User: The target is an HTH domain-containing protein from Campylobacter, possibly just one domain of it: MIKLYDELMKNRQLTKSTQLVFYVLNDFYKSSKNTNKHGEKVCRIKSKDIQALLNISQQTVVRAMKALSKAGYIEVSHGYLHVYEIKVLKVFK

The starting design is a 78-residue minibinder: MSEEKKSKEFFEKMEEAFDTQNRYYSEIVENRGSLSPERIREIKDELEDLIKFFKKEPNSRAAAIMIKLLERVLDLLN

Structure prediction before any mutation:
């Protein structure tokens, strides 16, 4: 917990909005019972739900997803048109 | 009549809470074991006040996430 939290805070590529998005994804992921076609645990979440939860734009969500994926915190795919399918690679305890 | 004002207040509080927990996390980690009992109490009191604010919204997932974030920092002081 402390190690991952410290790592996230120190990552200069992750803005405040990006970190908040990651906390949202972790929350959804921990409670998820969904799996992808390979049997791996995923969460499915609409971009608009993230936007509403954090009061951020769609563009901010897109940038957050790209930053989190590039930094190795998540894997992003699309299950349906406006729904993200997210595998969280670094899960908070 | 002030519905938009209330929503803005909630999100402003989220931003305040995030900045506060981030600042206190850094202070706690950087001063590991050397914080005075008075400083620890001050930090705990402020974090608990923020948690109290978000607990007023028991059905809000955003509030629940903020509480978890704040509690993680509190746990460093125990």
């Amino acid at each position: 917990m402390i190690k991952l939290y410290d790592e996230l805070m120190k990552n200069r590529q992750l803005t405040k909005s990006t970190q908040l998005v990651f906390y949202v994804l972790n929350d959804f992921y921990k409670s998820s019972k969904n799996t992808n076609k390979h049997g791996e645990k995923v969460c499915r979440i609409k971009s608009k739900d993230i936007q509403a939860l954090l009061n951020i734009s769609q563009q901010t969500v897109v940038r957050a997803m790209k930053a989190l994926s590039k930094a190795g915190y998540i894997e992003v795919s699309h299950g349906y048109l406006h729904v993200y399918e997210i595998k969280v690679l670094k899960v908070f305890k | 009549m002030s519905e938009e004002k209330k929503s803005k207040e909630f999100f402003e509080k989220m931003e305040e809470a995030f900045d506060t927990q981030n600042r206190y996390y850094s202070e706690i980690v950087e001063n590991r074991g050397s914080l005075s009992p008075e400083r620890i109490r001050e930090i705990k009191d402020e974090l608990e006040d923020l948690i109290k604010f978000f607990k007023k919204e028991p059905n809000s997932r955003a509030a629940a996430i903020m509480i978890k974030l704040l509690e993680r920092v509190l746990d460093l002081l125990n």

Where do they meet?

Advisor: On a mostly helical face of the target. The binder's first helix lies against target Asp6, Met9, Lys16, Gln19, Leu20, Leu54 and Asn55. Its third helix covers target Tyr5, Tyr23, Val24, Asp27, Phe28, Leu53 and Phe92. All structures and binding effects here are computed, and none has been tested experimentally.

User: What happens with alanine in place of the binder's Met14 and methionine in place of Phe18?

Advisor: Predicted binding is sharply reduced. Met14 originally rests on target Leu54, and Phe18 on target Lys16, Gln19 and Leu20. The variant cannot be placed reliably, so its contacts are unknown, but giving up both bulk and a rigid ring may weaken this hydrophobic patch.

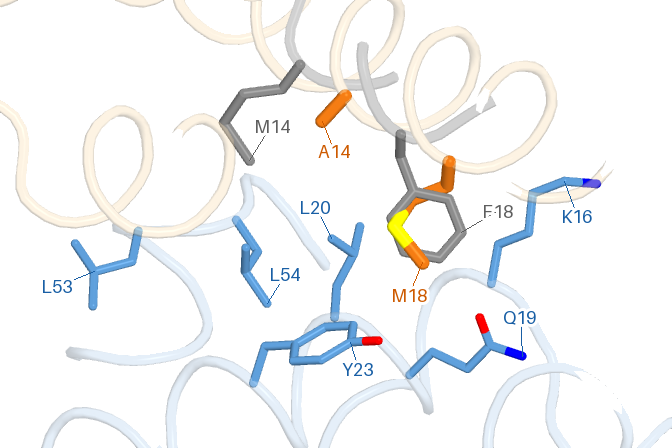
Binder Met14 to alanine and Phe18 to methionine near target Lys16, Leu20 and Leu54, with old side chains gray, new ones orange and target residues blue. Only one of the repeated predictions is pictured each time, with dashes for its possible hydrogen bonds; the discussion ignores those that don't recur across predictions.

User: How about glutamine in place of Arg61 and phenylalanine in place of Leu69?

Advisor: This is expected to be a much weaker binder. Arg61 starts with a salt bridge to target Asp27 and lies against Phe28 and Leu53, while Leu69 meets target Tyr5 and Tyr23. No dependable binding position emerges, and neither mutation can be singled out.

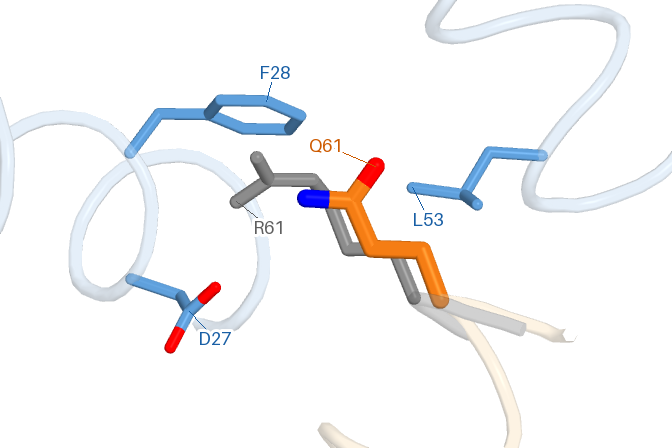
Binder Arg61 to glutamine beside target Asp27, Phe28 and Leu53.

User: And asparagine in place of Phe18, with aspartate in place of Leu76?

Advisor: Predicted affinity is lower. Asn18 keeps contact with target Leu20 and hydrogen-bonds to Gln19 and Tyr23, but binder Glu15 loses its salt bridge to target Lys16. Asp76 meets target Met1 and Ile2, where leucine only grazes Ile2. The new hydrogen bonds may not repay the loss of nonpolar surface.

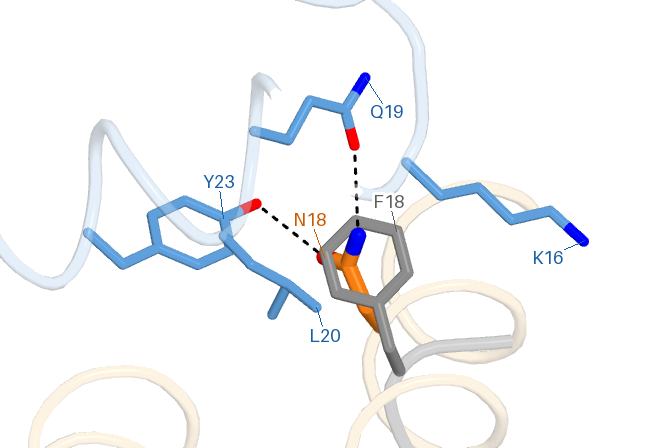
Binder Phe18 to asparagine among target Lys16, Gln19, Leu20 and Tyr23.

User: What about alanine in place of Gln21 and histidine in place of Glu57?

Advisor: Predicted binding is reduced. Neither original residue has a steady partner on the target. Ala21 just brushes target Tyr5, and His57, in a loop, makes no lasting contact, so the interface offers no clear explanation.

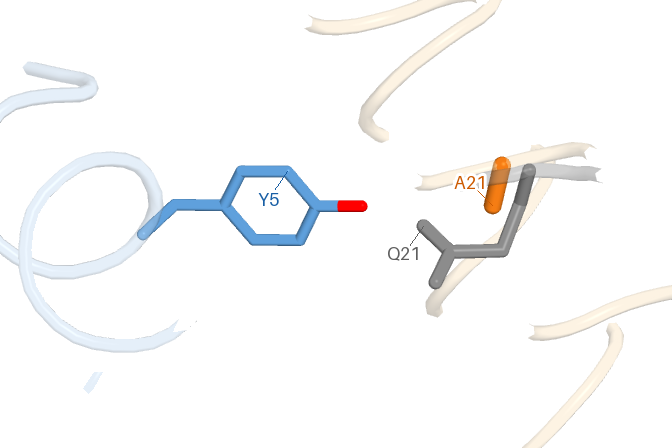
Binder Gln21 to alanine near target Tyr5.

User: Suppose there is phenylalanine in place of Leu69 and valine in place of Arg72.

Advisor: The variant is inferior by the score. Phe69 keeps leucine's partners, target Tyr5 and Tyr23, and adds Phe92. Arg72 sits against target Phe92 and close to the like-charged Lys30, whereas Val72 touches target Met1. Despite some added contacts the design fares worse, perhaps because a ring fits position 69 poorly.

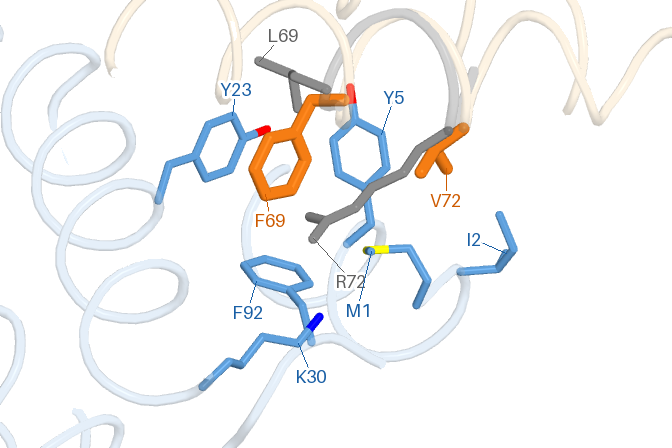
Binder Leu69 to phenylalanine and Arg72 to valine near target Tyr5, Tyr23 and Phe92.

User: What does tyrosine in place of Arg72 do, together with lysine in place of Leu76?

Advisor: Predicted binding is improved, and this becomes the working design. Tyr72 lies against target Tyr5, and arginine's close approach to target Lys30 is gone, although binder Lys68 now sits near that lysine. Lys76 trades leucine's marginal contact for a salt bridge to target Asp6. Aromatic packing and charge pairing could both contribute.

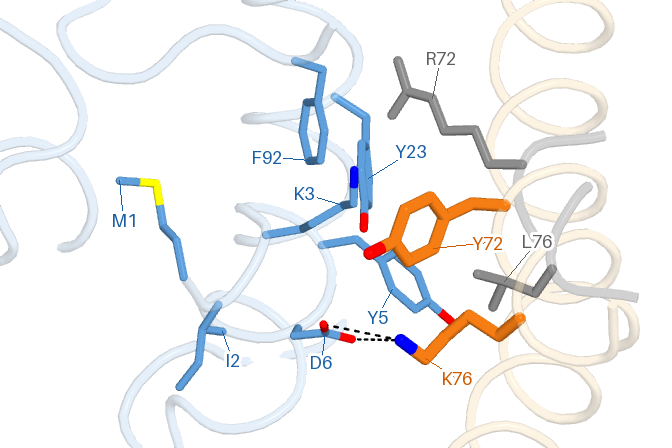
Binder Arg72 to tyrosine and Leu76 to lysine near target Ile2, Tyr5 and Asp6.

User: Building on that, what about isoleucine in place of both Tyr25 and Arg61?

Advisor: Predicted affinity is far lower. In the working design, Tyr25 covers target Tyr5, Asp6 and Met9 and hydrogen-bonds to Asp6, while Arg61 pairs with target Asp27. Isoleucine can supply neither polar interaction, which may be why the modeled complex becomes uncertain.

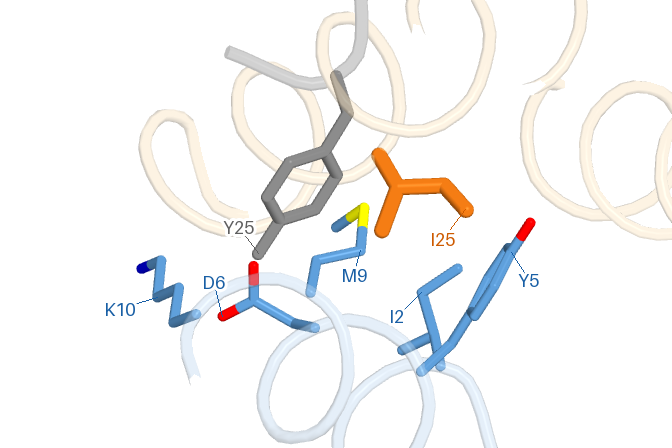
Binder Tyr25 to isoleucine beside target Tyr5, Asp6 and Met9.

User: And tyrosine in place of Gln21, with arginine in place of Lys76?

Advisor: A much weaker binder is expected. Gln21 by now hydrogen-bonds to target Tyr5 and touches Met9; tyrosine keeps only the Met9 contact. Arg76 preserves the salt bridge to target Asp6 and adds contact with Ile2, while binder Ile65 loses target Tyr23. The bulky ring at 21 seems the likelier cause, though it is not isolated.

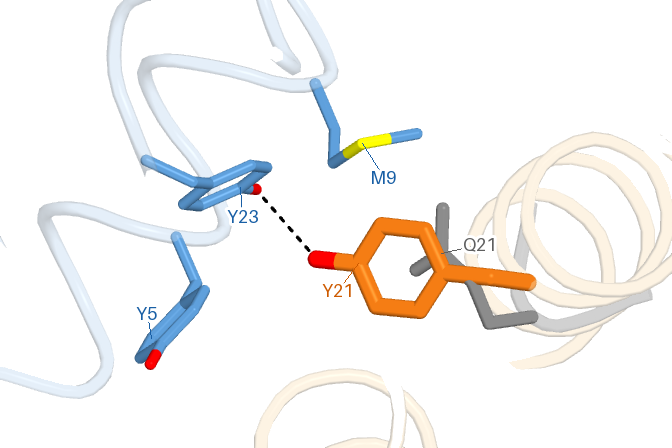
Binder Gln21 to tyrosine near target Tyr5, Met9 and Tyr23.

User: How does glutamine in place of Arg61 fare alongside alanine in place of Lys76?

Advisor: Predicted binding is reduced. Gln61 still rests on target Phe28 and Leu53, but its link to Asp27 is a neutral hydrogen bond. Ala76 no longer reaches target Asp6. Two salt bridges disappear together, suggesting that these target acids favor positive partners.

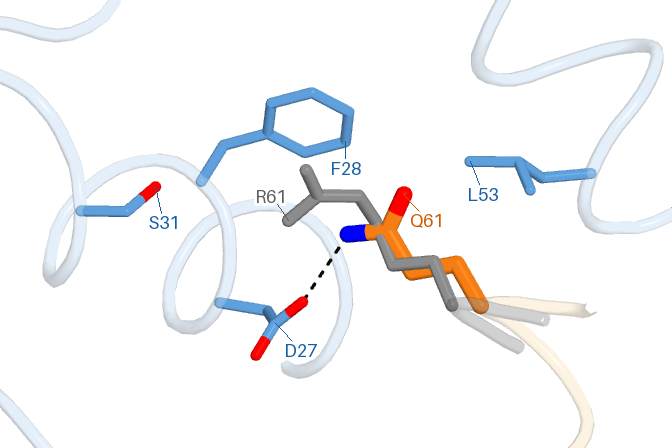
Binder Arg61 to glutamine near target Asp27, Phe28, Ser31 and Leu53.

User: What if there is arginine in place of Glu15 and phenylalanine in place of Asp19?

Advisor: Predicted affinity is much lower. Both original acids form salt bridges with target Lys16. The mutations remove those negative charges and add a positive one, a plausible reason why the model finds no convincing arrangement.

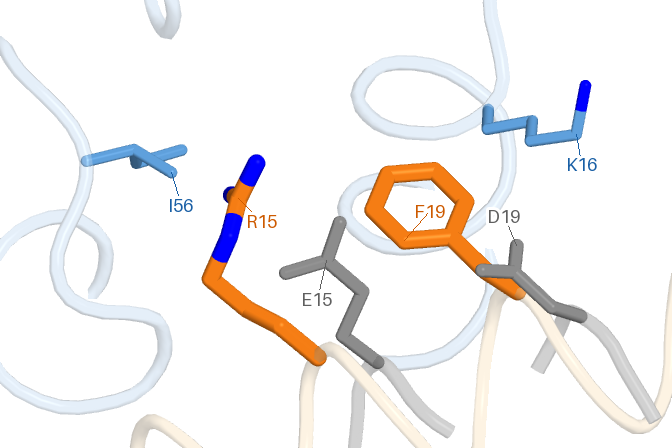
Binder Glu15 to arginine and Asp19 to phenylalanine near target Lys16 and Ile56.

User: And tryptophan in place of Phe11, with aspartate in place of Glu15?

Advisor: By the score, this design is inferior. Phe11 contacts target Leu53, Leu54 and Asn55, and tryptophan keeps only the last two. Asp15 retains the salt bridge to target Lys16, but binder Arg61 and Ile65 lose packing against target Asp27. The larger ring or the shorter acid may shift how the binder sits.

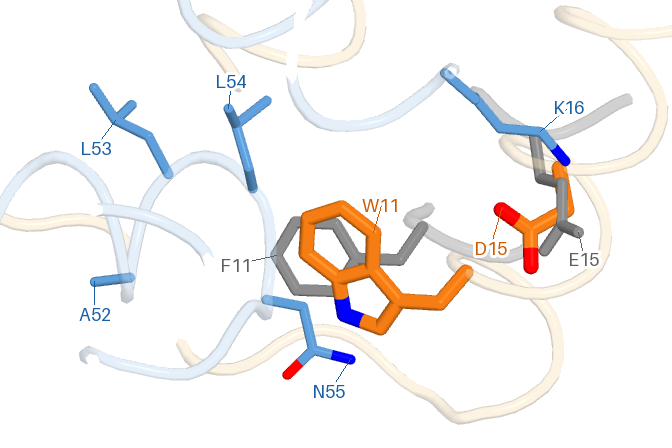
Binder Phe11 to tryptophan and Glu15 to aspartate near target Lys16, Leu53, Leu54 and Asn55.

User: What about glutamine in place of both Phe11 and Tyr72?

Advisor: Predicted binding is greatly reduced. Gln11 touches only target Asn55, giving up both leucines. Gln72 still meets target Tyr5, though without a ring, and binder Ile65 loses target Tyr23. Polar amides probably cover these nonpolar surfaces poorly.

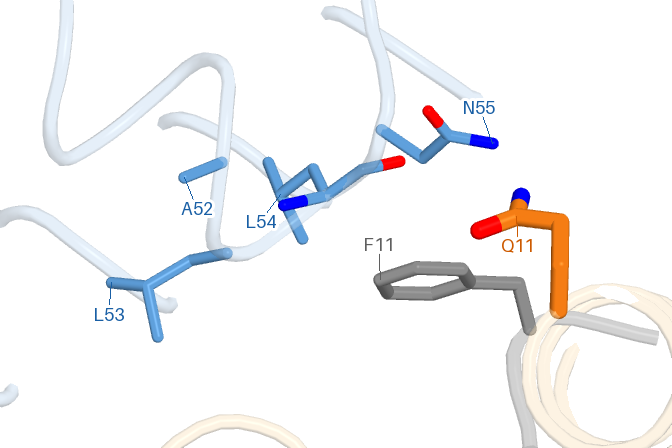
Binder Phe11 to glutamine beside target Leu53, Leu54 and Asn55.

User: Take glycine in place of Tyr25 and arginine in place of Leu69.

Advisor: That is expected to be a far weaker binder, and its placement is unresolved. Glycine removes the side chain spanning target Tyr5, Asp6 and Met9 and can destabilize a helix. Arginine would put a charge where leucine nestles against target Tyr5 and Tyr23. Either could be costly.

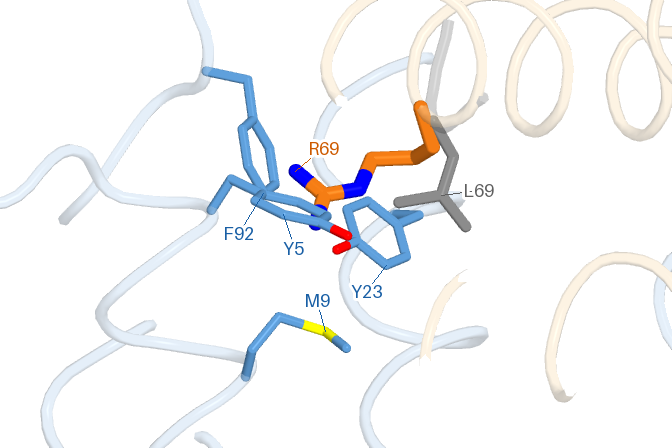
Binder Leu69 to arginine near target Tyr5, Met9, Tyr23 and Phe92, with the variant laid onto the earlier design's pose.

User: How about serine in place of Phe11 and leucine in place of Met66?

Advisor: Predicted affinity is far lower, with no trustworthy model of the complex. Met66 only skims target Leu20, whereas Phe11 covers target Leu53 and Leu54. Shrinking that ring to a small polar group is the more obvious suspect.

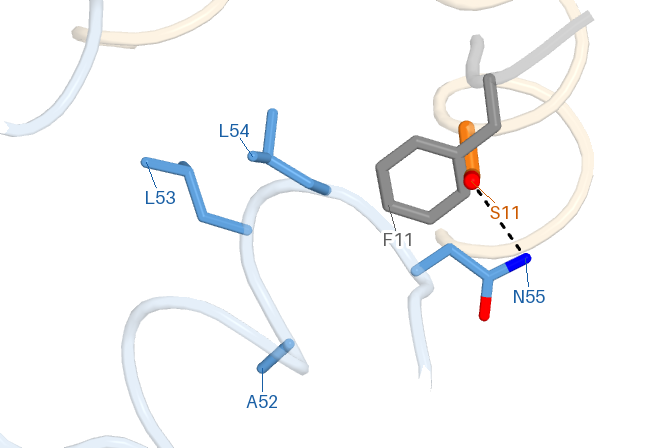
Binder Phe11 to serine near target Ala52, Leu53, Leu54 and Asn55.

User: And methionine in place of Phe18, with tryptophan in place of Arg61?

Advisor: Predicted binding is again sharply reduced, and the binder's position is unclear. Flexible methionine may not match the ring's fit against target Lys16, Gln19 and Leu20, and tryptophan cannot form arginine's salt bridge to target Asp27.

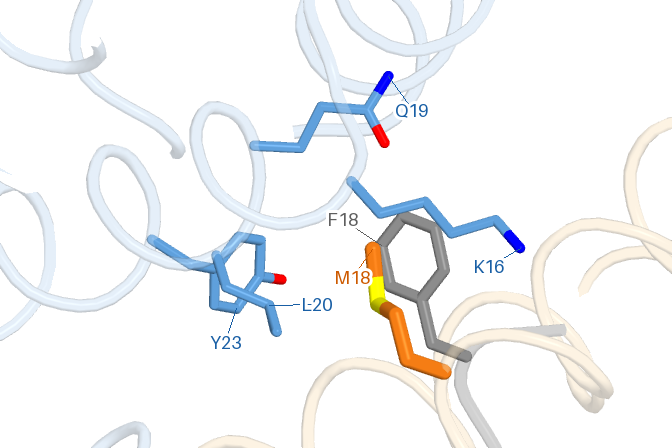
Binder Phe18 to methionine among target Lys16, Gln19, Leu20 and Tyr23.

User: What about valine in place of Phe11 and glutamate in place of Lys68?

Advisor: The result is far inferior by the score, and no reliable complex is predicted. Valine is hydrophobic but may be too short to cover target Leu53 and Leu54. Lys68 pairs with target Asp27, which glutamate would probably repel, even though it removes the like charge near target Lys30.

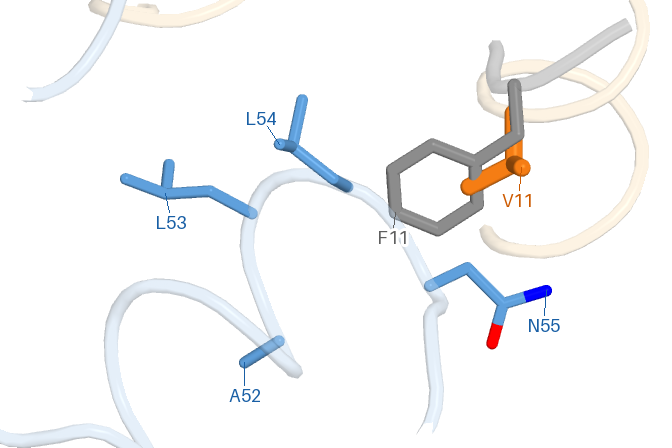
Binder Phe11 to valine beside target Leu53, Leu54 and Asn55.

User: What happens with isoleucine in place of Ser2 and glutamine in place of Asn22?

Advisor: Predicted affinity is higher, and both mutations enter the working design. Binder position 2, in a loop, has no steady target contact before or after. Gln22 rests on target Met9 just as asparagine does, so the contacts do not explain the gain.

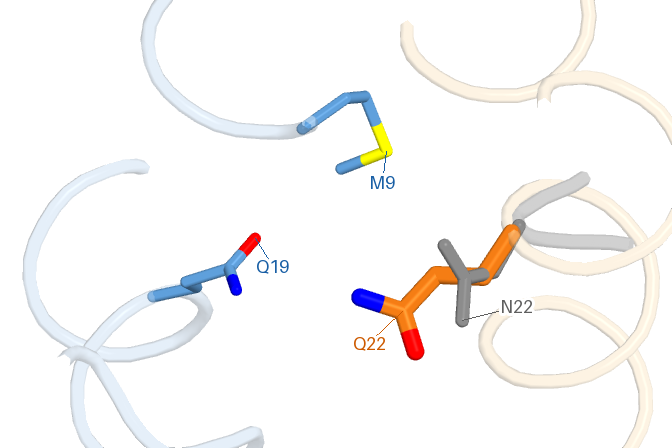
Binder Asn22 to glutamine near target Met9 and Gln19.

User: And arginine in place of Lys68, with isoleucine in place of Leu69?

Advisor: This is expected to be a stronger binder, so both mutations are kept. In the model of the design entering this round, Lys68 merely grazes target Lys93, whereas Arg68 forms a salt bridge to target Asp27. Ile69 keeps leucine's contact with target Tyr23. Arginine's longer reach may help, but the two effects are not separated.

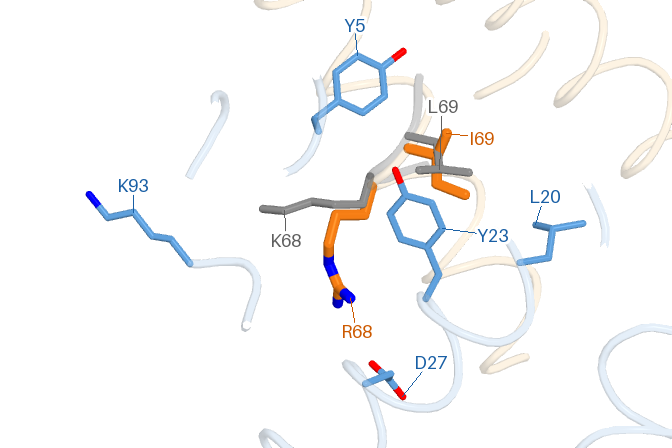
Binder Lys68 to arginine and Leu69 to isoleucine near target Tyr23, Asp27 and Lys93.

User: Which design is best overall?

Advisor: The one from that round: MIEEKKSKEFFEKMEEAFDTQQRYYSEIVENRGSLSPERIREIKDELEDLIKFFKKEPNSRAAAIMIRILEYVLDKLN

It carries Ile2, Gln22, Arg68, Ile69, Tyr72 and Lys76. Its predicted binding is greatly improved over the start, and its interface is modeled with confidence.

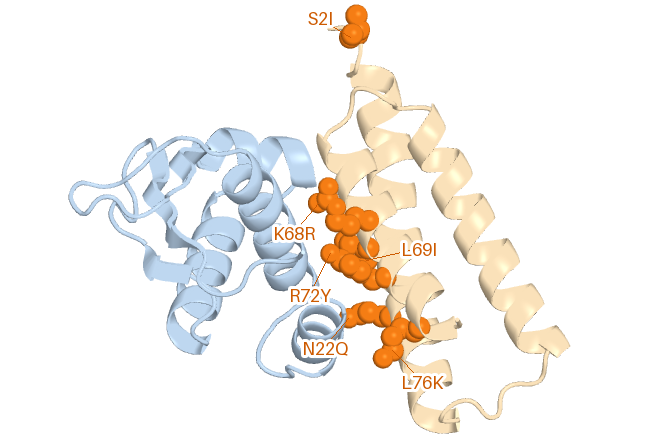
The whole final complex, with the target pale blue, the binder pale orange and side chains that differ from the start as orange spheres.

User: So what does this target want from a binder?

Advisor: The predictions favor nonpolar packing flanked by matched charges, though the mutations come in pairs and each position's role is inferred.

For packing, they favor phenylalanine at binder position 11 against target Leu54 and Asn55, and at 18 against target Lys16, Gln19 and Leu20. Tyrosine suits 25, by target Asp6 and Met9, and 72, among target Tyr5, Tyr23 and Phe92. Aliphatic side chains at 65 and 69 cover target Tyr23, and glutamines at 21 and 22 meet target Met9.

For charge, they favor acids at binder positions 15 and 19 facing target Lys16, arginines at 61 and 68 facing target Asp27, and lysine at 76 facing target Asp6.

They disfavor removing or reversing those charges, replacing the aromatic residues at 11, 18, 25 or 72, adding a ring at 21, and putting a ring or a charge at 69.